User: A binder at this site must cover small nonpolar side chains on a target helix while accommodating the acidic groups and exposed backbone around them. The target is a plasmid transfer protein from Bifidobacteriaceae, possibly one domain of it, and the binder is an 84-residue minibinder.

Target: MIWPRHKHIEPGSRYVLGSEIANPKIDISVPRTAHLAIIGESNSGKSSVLANLISQEVAAGGEVWFIDLKTGMEAENYAQVLNRKAYDLDEAEALLTDFNAGVDTRAEQWRGKLRSLNDAQAPHRLLVIDEAADMIRSGANKKKSDACVELVRSALSRSRALNCTVVVATQNPRVSTSLPYRSLLLTTLALRLNSKSEAVMAMGEDAVRRGARPWQIPFNRPGDGYLWDAETNSVRFIHVPFVTDDEIHALRRVGGDGDGRSDSDSPVPATPPTSDNRGLLRRPLLRCEMRDENV

Starting binder: MLAQLEQLLAVVEAFLELVKKDRRFARAARRLIRRLRRAVRALRRIEAAGRDNDPAIRRDYYREKRRLVREYIRLRFARRRRRS

The predicted pose of the binder on its target:
Amino acid sequence: MIWPRHKHIEPGSRYVLGSEIANPKIDISVPRTAHLAIIGESNSGKSSVLANLISQEVAAGGEVWFIDLKTGMEAENYAQVLNRKAYDLDEAEALLTDFNAGVDTRAEQWRGKLRSLNDAQAPHRLLVIDEAADMIRSGANKKKSDACVELVRSALSRSRALNCTVVVATQNPRVSTSLPYRSLLLTTLALRLNSKSEAVMAMGEDAVRRGARPWQIPFNRPGDGYLWDAETNSVRFIHVPFVTDDEIHALRRVGGDGDGRSDSDSPVPATPPTSDNRGLLRRPLLRCEMRDENV
Amino acid sequence: MLAQLEQLLAVVEAFLELVKKDRRFARAARRLIRRLRRAVRALRRIEAAGRDNDPAIRRDYYREKRRLVREYIRLRFARRRRRS
Repeated sequence: MIWPRHKHIEPGSRYVLGSEIANPKIDISVPRTAHLAIIGESNSGKSSVLANLISQEVAAGGEVWFIDLKTGMEAENYAQVLNRKAYDLDEAEALLTDFNAGVDTRAEQWRGKLRSLNDAQAPHRLLVIDEAADMIRSGANKKKSDACVELVRSALSRSRALNCTVVVATQNPRVSTSLPYRSLLLTTLALRLNSKSEAVMAMGEDAVRRGARPWQIPFNRPGDGYLWDAETNSVRFIHVPFVTDDEIHALRRVGGDGDGRSDSDSPVPATPPTSDNRGLLRRPLLRCEMRDENV
Repeated sequence: MLAQLEQLLAVVEAFLELVKKDRRFARAARRLIRRLRRAVRALRRIEAAGRDNDPAIRRDYYREKRRLVREYIRLRFARRRRRS
């Protein structure tokens, strides 16, 4: 299967991750509906990947929900644009419950009418789980940890057709201590890792067999990584550009607070208007005035 | 619909402030801002006429929103390639 290039780049339907290292003029993108694992050591560029995804989601008018169980410092960089955020397991369980309830609401409203949704039916909702290993707990917190993990697994299994996407980032590729739902993440961006063993945990043996070498990425190349797509069995070596804190803090939402108003699941009216207005609006008002293909 | 366009407009305005010293990108950003302001005005008129739920208008809107978002992302990544 041929990896999509410029013909399939539709900014409202795809995230641009970066460029191909061997040919930097080629943009590399993934569908906005594709769940994504971002795996790499400290300082490998994970935060720039998240920044690029979030900035594109904000530009597209979608929602960003963010779980940061480590320190909250990463989530607070985005506070001005987050629709939901969680800093502890209790908040994460509530957030994940609401995320899954939103998926249920969309499914109830649209099953039998459409096979999958896009932004016309409901805004895209991006859930970011930063440092996913921090959700995995033992001892007194194990029951809450297990509940959160099952909610993530449910979201990963059900949300793609309903315009909801999960992105997880972690430095720990291990299933048992970081990514128990690893098999549900079919697109993986592996940044620098310590060893071939970690690469196999992160991407699987097929990716390494096909040329993924994240343990060979030099320490001084943050943002370099191997993109693995298990659906097409493709490996791409890409560079994700750095995003400054000033650029992150320049993101904003119109109309105010972005502080937890997250429910946008009201159905789109299905009934078309009568035909008496179609003659007056035969040419769409926005299309001709918005075209700019000469650049 | 209107909130989405106003959101994109705010994003492009912030981008312009980041690139205002680079004449090529500033010009492209200003052109996109003018397109967005025109689209916002048009959509406000559609809402005032009570026609914002017309399925044909909604289809055309989401097609054009994707194109406008595409143009912003193209500008942002073209700039970043030169900086990386």

How do they meet?

Model: All structures and binding effects here are computed, not measured. The binder's first and third helices cover target Val58, Ala59 and Ala60, while arginines near its end pair with target Asp27 and Glu247. Each candidate is compared with the reference, the best design so far.

User: Which way does binding move with arginine in place of Gln4, phenylalanine in place of Tyr62 and tyrosine in place of Arg79?

Model: Downward, by prediction. Arg4 gains a hydrogen bond to target Asp119's backbone, and Phe62 keeps tyrosine's contacts. But uncharged Tyr79 gives up the salt bridge to target Glu247. Binder Arg76 takes that over, while Lys65 loses its bridge to target Asp119.

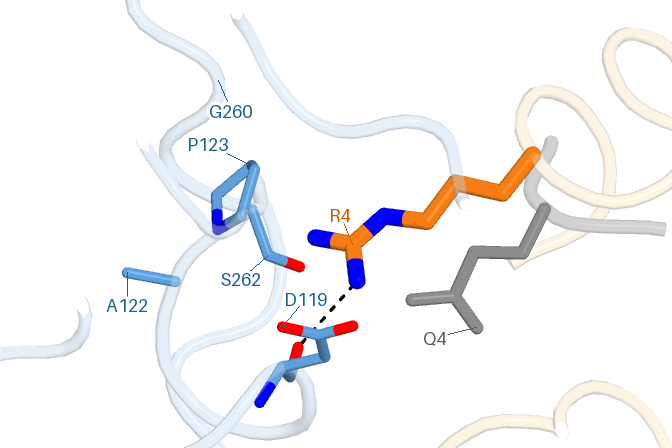
Arginine in place of Gln4 near target Asp119, Ala122 and Pro123, with the old side chain gray, the new one orange and target residues blue. Only one of the repeated predictions is pictured each time, with dashes for its possible hydrogen bonds; a bond that most other predictions lack is treated as absent in the text.

User: Report the expected outcome of arginine in place of Gln4, phenylalanine in place of Tyr62 and threonine in place of Ile73.

Model: Likely much impaired. Ile73 rests against target Val16 and Gln56 in the reference, but this candidate has no reliable pose to compare.

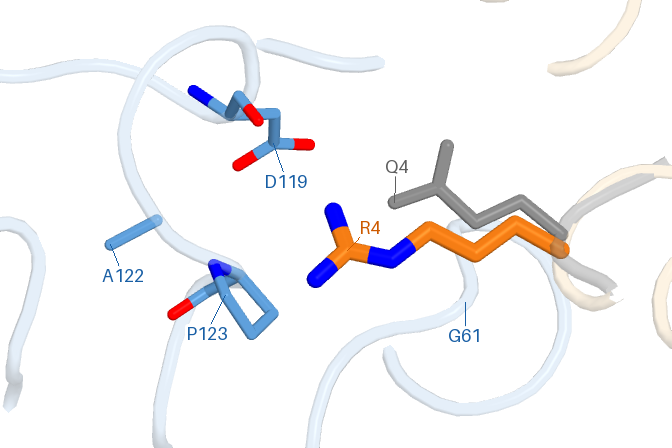
Arginine in place of Gln4, overlaid on the reference pose, near target Gly61 and Asp119.

User: Does arginine in place of Gln4, with glutamate in place of Asp52, keep, gain or lose binding?

Model: It is likely to lose a great deal. Arg4 again reaches target Asp119's backbone, but the binder shifts and its Gln7 leaves target Val58. Neither acid at loop position 52 makes steady contact.

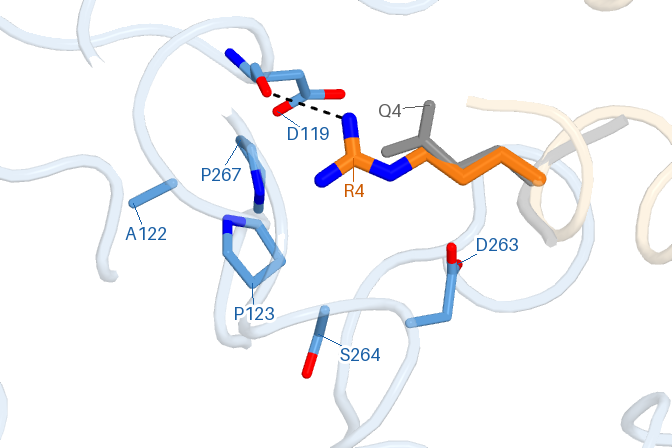
Arginine in place of Gln4 near target Asp119, Ala122 and Pro123.

User: Where does binding go with just arginine in place of Gln4 and phenylalanine in place of Tyr62?

Model: Sharply downward in the prediction, with no dependable pose. Arg4 is common to every loss so far, though never tested alone.

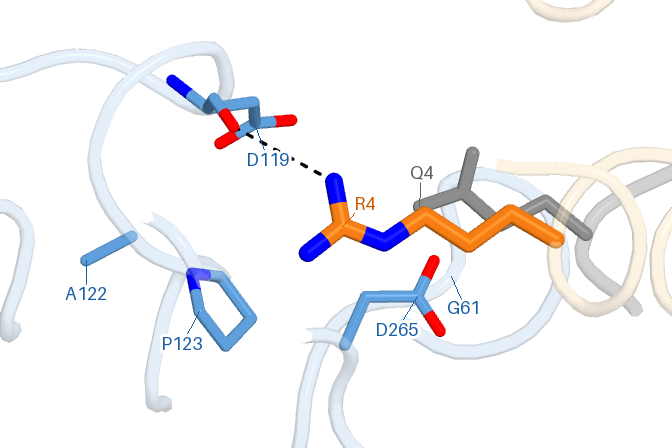
Arginine in place of Gln4 near target Gly61, Asp119 and Asp265.

User: What is expected from arginine in place of Asp60, leucine in place of Lys65 and glycine in place of Ser84?

Model: Likely far weaker binding. Leucine cannot reproduce Lys65's hydrogen bond to target Ala60's backbone or its salt bridge to target Asp119, and loses steady contact, which may contribute. Binder position 60 trades target Pro284 for Leu286, and position 84 stays free.

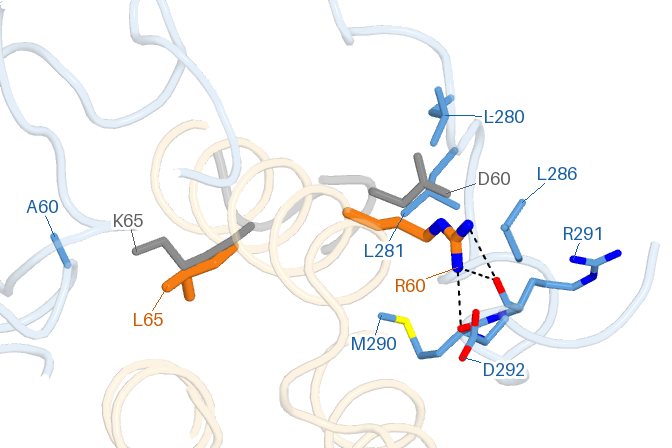
Arginine in place of Asp60 and leucine in place of Lys65, with target Ala60, Leu281 and Leu286.

User: Does threonine in place of Val69 keep, gain or lose binding?

Model: It likely loses binding. Both residues touch target Ala60, but the pose shifts and binder Arg70 leaves target Pro11. Threonine swaps a methyl for a hydroxyl, which plausibly suits alanine's nonpolar surface less well.

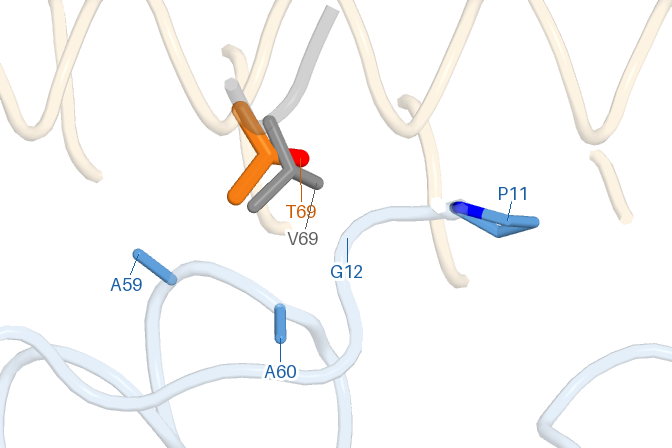
Threonine in place of Val69 beside target Pro11, Ala59 and Ala60.

User: Which direction for arginine in place of Gln4 with threonine in place of Ile73?

Model: Steeply downward, as modelled. No trustworthy pose emerges, so contacts cannot apportion the loss.

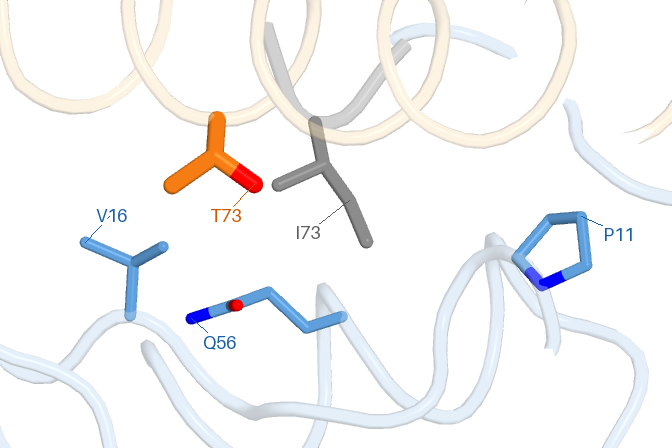
Threonine in place of Ile73 with target Pro11, Val16 and Gln56.

User: Give the outlook for arginine in place of Gln7, leucine in place of Arg35 and arginine in place of Lys65.

Model: Likely severely impaired, with the pose unresolved. In the reference, Arg35 only grazes target Met290, whereas Gln7 hydrogen-bonds to the backbone of target Arg252 and Val254. A longer, charged replacement may fit poorly there, but no mutation is isolated.

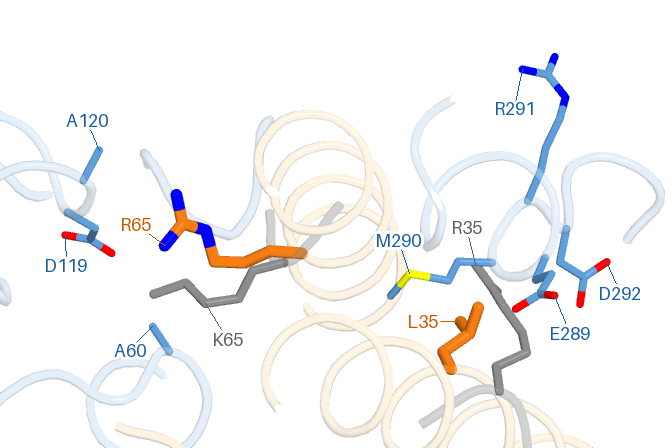
Arginine in place of Lys65 and leucine in place of Arg35, overlaid on the reference pose, with target Ala60, Asp119 and Met290.

User: Is binding kept, gained or lost with valine in place of Leu8, leucine in place of Ala14 and methionine in place of Asp54?

Model: Much is likely lost, and the pose is uncertain. In the reference, Leu8 meets target Ala59, Ala14 meets target Ala250, and Asp54 skims target Leu281. Shortening the first and enlarging the second could spoil the first helix's fit.

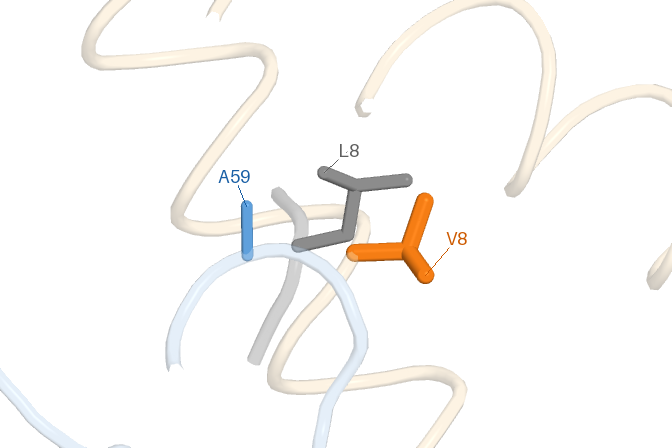
Valine in place of Leu8, overlaid on the reference pose, beside target Ala59.

User: How does binding move with isoleucine in place of Leu18 and threonine in place of Ile73?

Model: Upward, by prediction, making this the reference. Position 18 still touches target Glu247, and position 73 still meets target Val16 and Gln56. The binder resettles, its Arg66 reaching target Ser13 and its Arg76 hydrogen-bonding to target Ser55. Smaller, polar threonine may suit the neighboring glutamine, though the credit is shared. Its earlier losses both included Arg4.

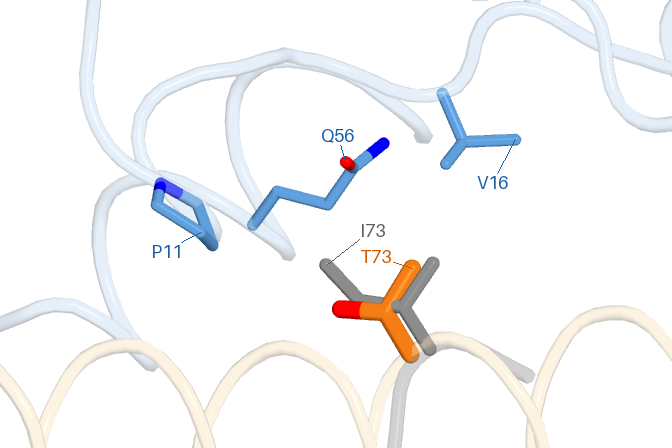
Threonine in place of Ile73 among target Pro11, Val16 and Gln56.

User: Report on arginine in place of Gln4, leucine in place of Ala10 and phenylalanine in place of Tyr62.

Model: Likely far below the new reference. Ala10 only brushes target Arg252 and Val254, and no credible pose shows what leucine does there.

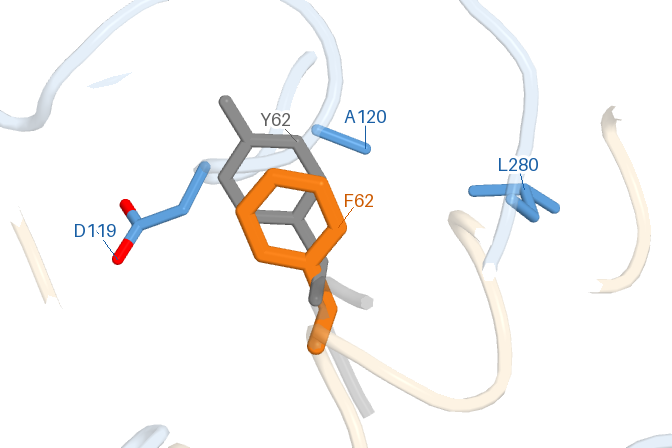
Phenylalanine in place of Tyr62 with target Asp119, Ala120 and Leu280.

User: Do leucine in place of Ala10, phenylalanine in place of Tyr62 and histidine in place of Lys65 keep, gain or lose binding?

Model: They likely gain substantially, and all carry forward. Leu10 lies against target Arg252, Arg253 and Val254, apparently filling space alanine leaves open. Phe62 holds target Asp119 and Ala120 without a hydroxyl. His65 rests on target Ala60, replacing lysine's polar bonds, so that salt bridge seems dispensable. Leu10 and Phe62 also appear in the preceding candidate, so the reversal comes from omitting Arg4, adding His65, or both.

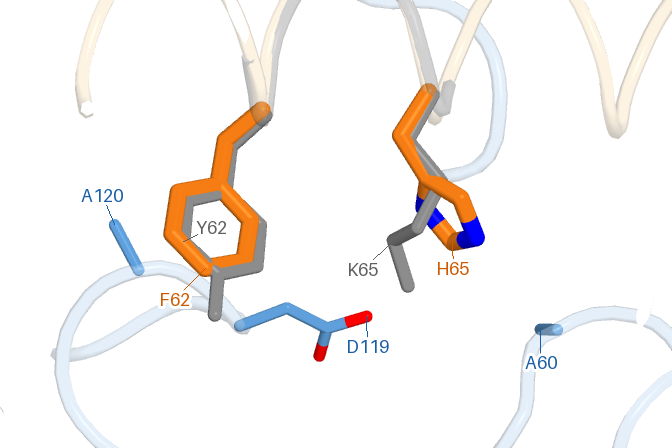
Phenylalanine in place of Tyr62 and histidine in place of Lys65, with the old binder overlaid on the new pose, near target Ala60, Asp119 and Ala120.

User: Which way with leucine in place of Arg76?

Model: Upward in the prediction, and this becomes the reference. Arg76 by now only grazes target Ser55 and Val243, and leucine merely brushes that serine. The benefit looks indirect: binder Arg80 now hydrogen-bonds to target Ser55, Phe77 reaches target Gln56, and Val11 meets target Val58. Removing a long, charged side chain may let its neighbors settle.

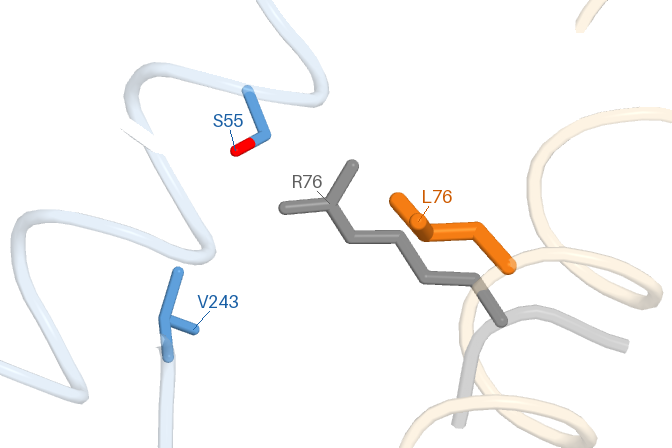
Leucine in place of Arg76 near target Ser55 and Val243.

User: What is the forecast for isoleucine in place of Tyr61, glutamate in place of Phe62 and tyrosine in place of Val69?

Model: Likely impaired. Tyr69 adds contacts, including a hydrogen bond to target Gln56's backbone, but binder His65 leaves target Ala60. Ile61 loses tyrosine's faint contacts. Glu62 largely abandons the ring's site, perhaps repelled by target Asp119, and binder Arg58 loses its bond to target Ala120's backbone.

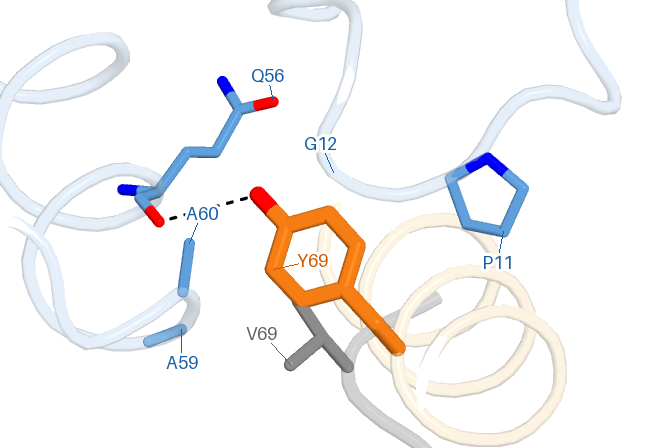
Tyrosine in place of Val69 among target Gly12, Gln56, Ala59 and Ala60.

User: Is binding kept, gained or lost with glycine in place of Ala39 and proline in place of Ile57?

Model: Some is likely lost. Position 39 makes no steady contact either way, while Pro57 forfeits isoleucine's contact with target Leu281. Both replacements also tend to destabilize helices, which may contribute.

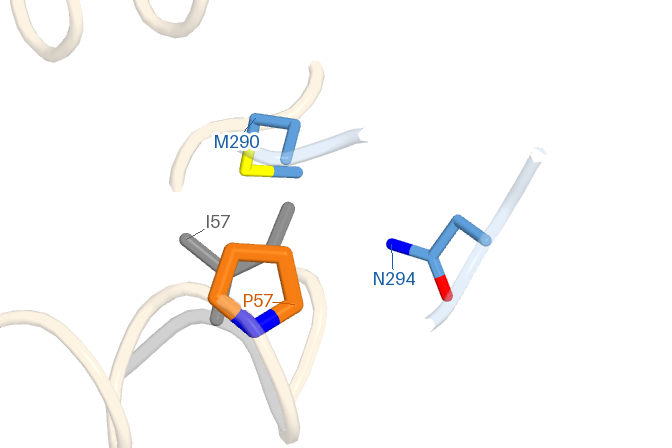
Proline in place of Ile57, with the old binder overlaid on the new pose, near target Met290 and Asn294.

User: Which design is best overall?

Model: The one carrying Leu10, Ile18, Phe62, His65, Thr73 and Leu76. It is predicted to bind far better than the start, with a confidently modelled interface.

Final binder: MLAQLEQLLLVVEAFLEIVKKDRRFARAARRLIRRLRRAVRALRRIEAAGRDNDPAIRRDYFREHRRLVREYTRLLFARRRRRS

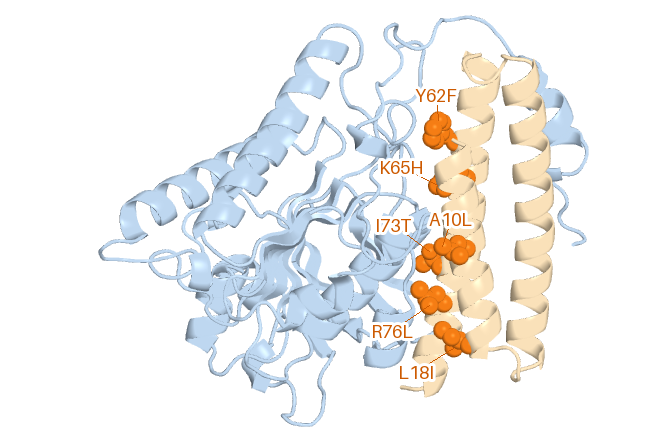
The whole final complex, with the target pale blue, the binder pale orange and the changed side chains as orange spheres.

User: What does this target want from a binder?

Model: The predictions favor nonpolar Leu8, Val11 and Val69, with the rings of His65 and Tyr72, over the target's Val58 to Ala60 patch. Binder Gln7 supplies backbone hydrogen bonds and Leu10 supplies bulk along target Arg252 to Val254. Rings suit positions 62 and 77, small Thr73 fits beside target Val16 and Gln56, and leucine is preferred to arginine at 76. Binder Arg80 and Arg83 pair with target Glu247, and Arg81 with target Asp27.

They disfavor threonine at binder position 69 and, on evidence from combined mutations only, arginine at 4 or 7, an acid at 62, and helix-breaking residues at 39 and 57.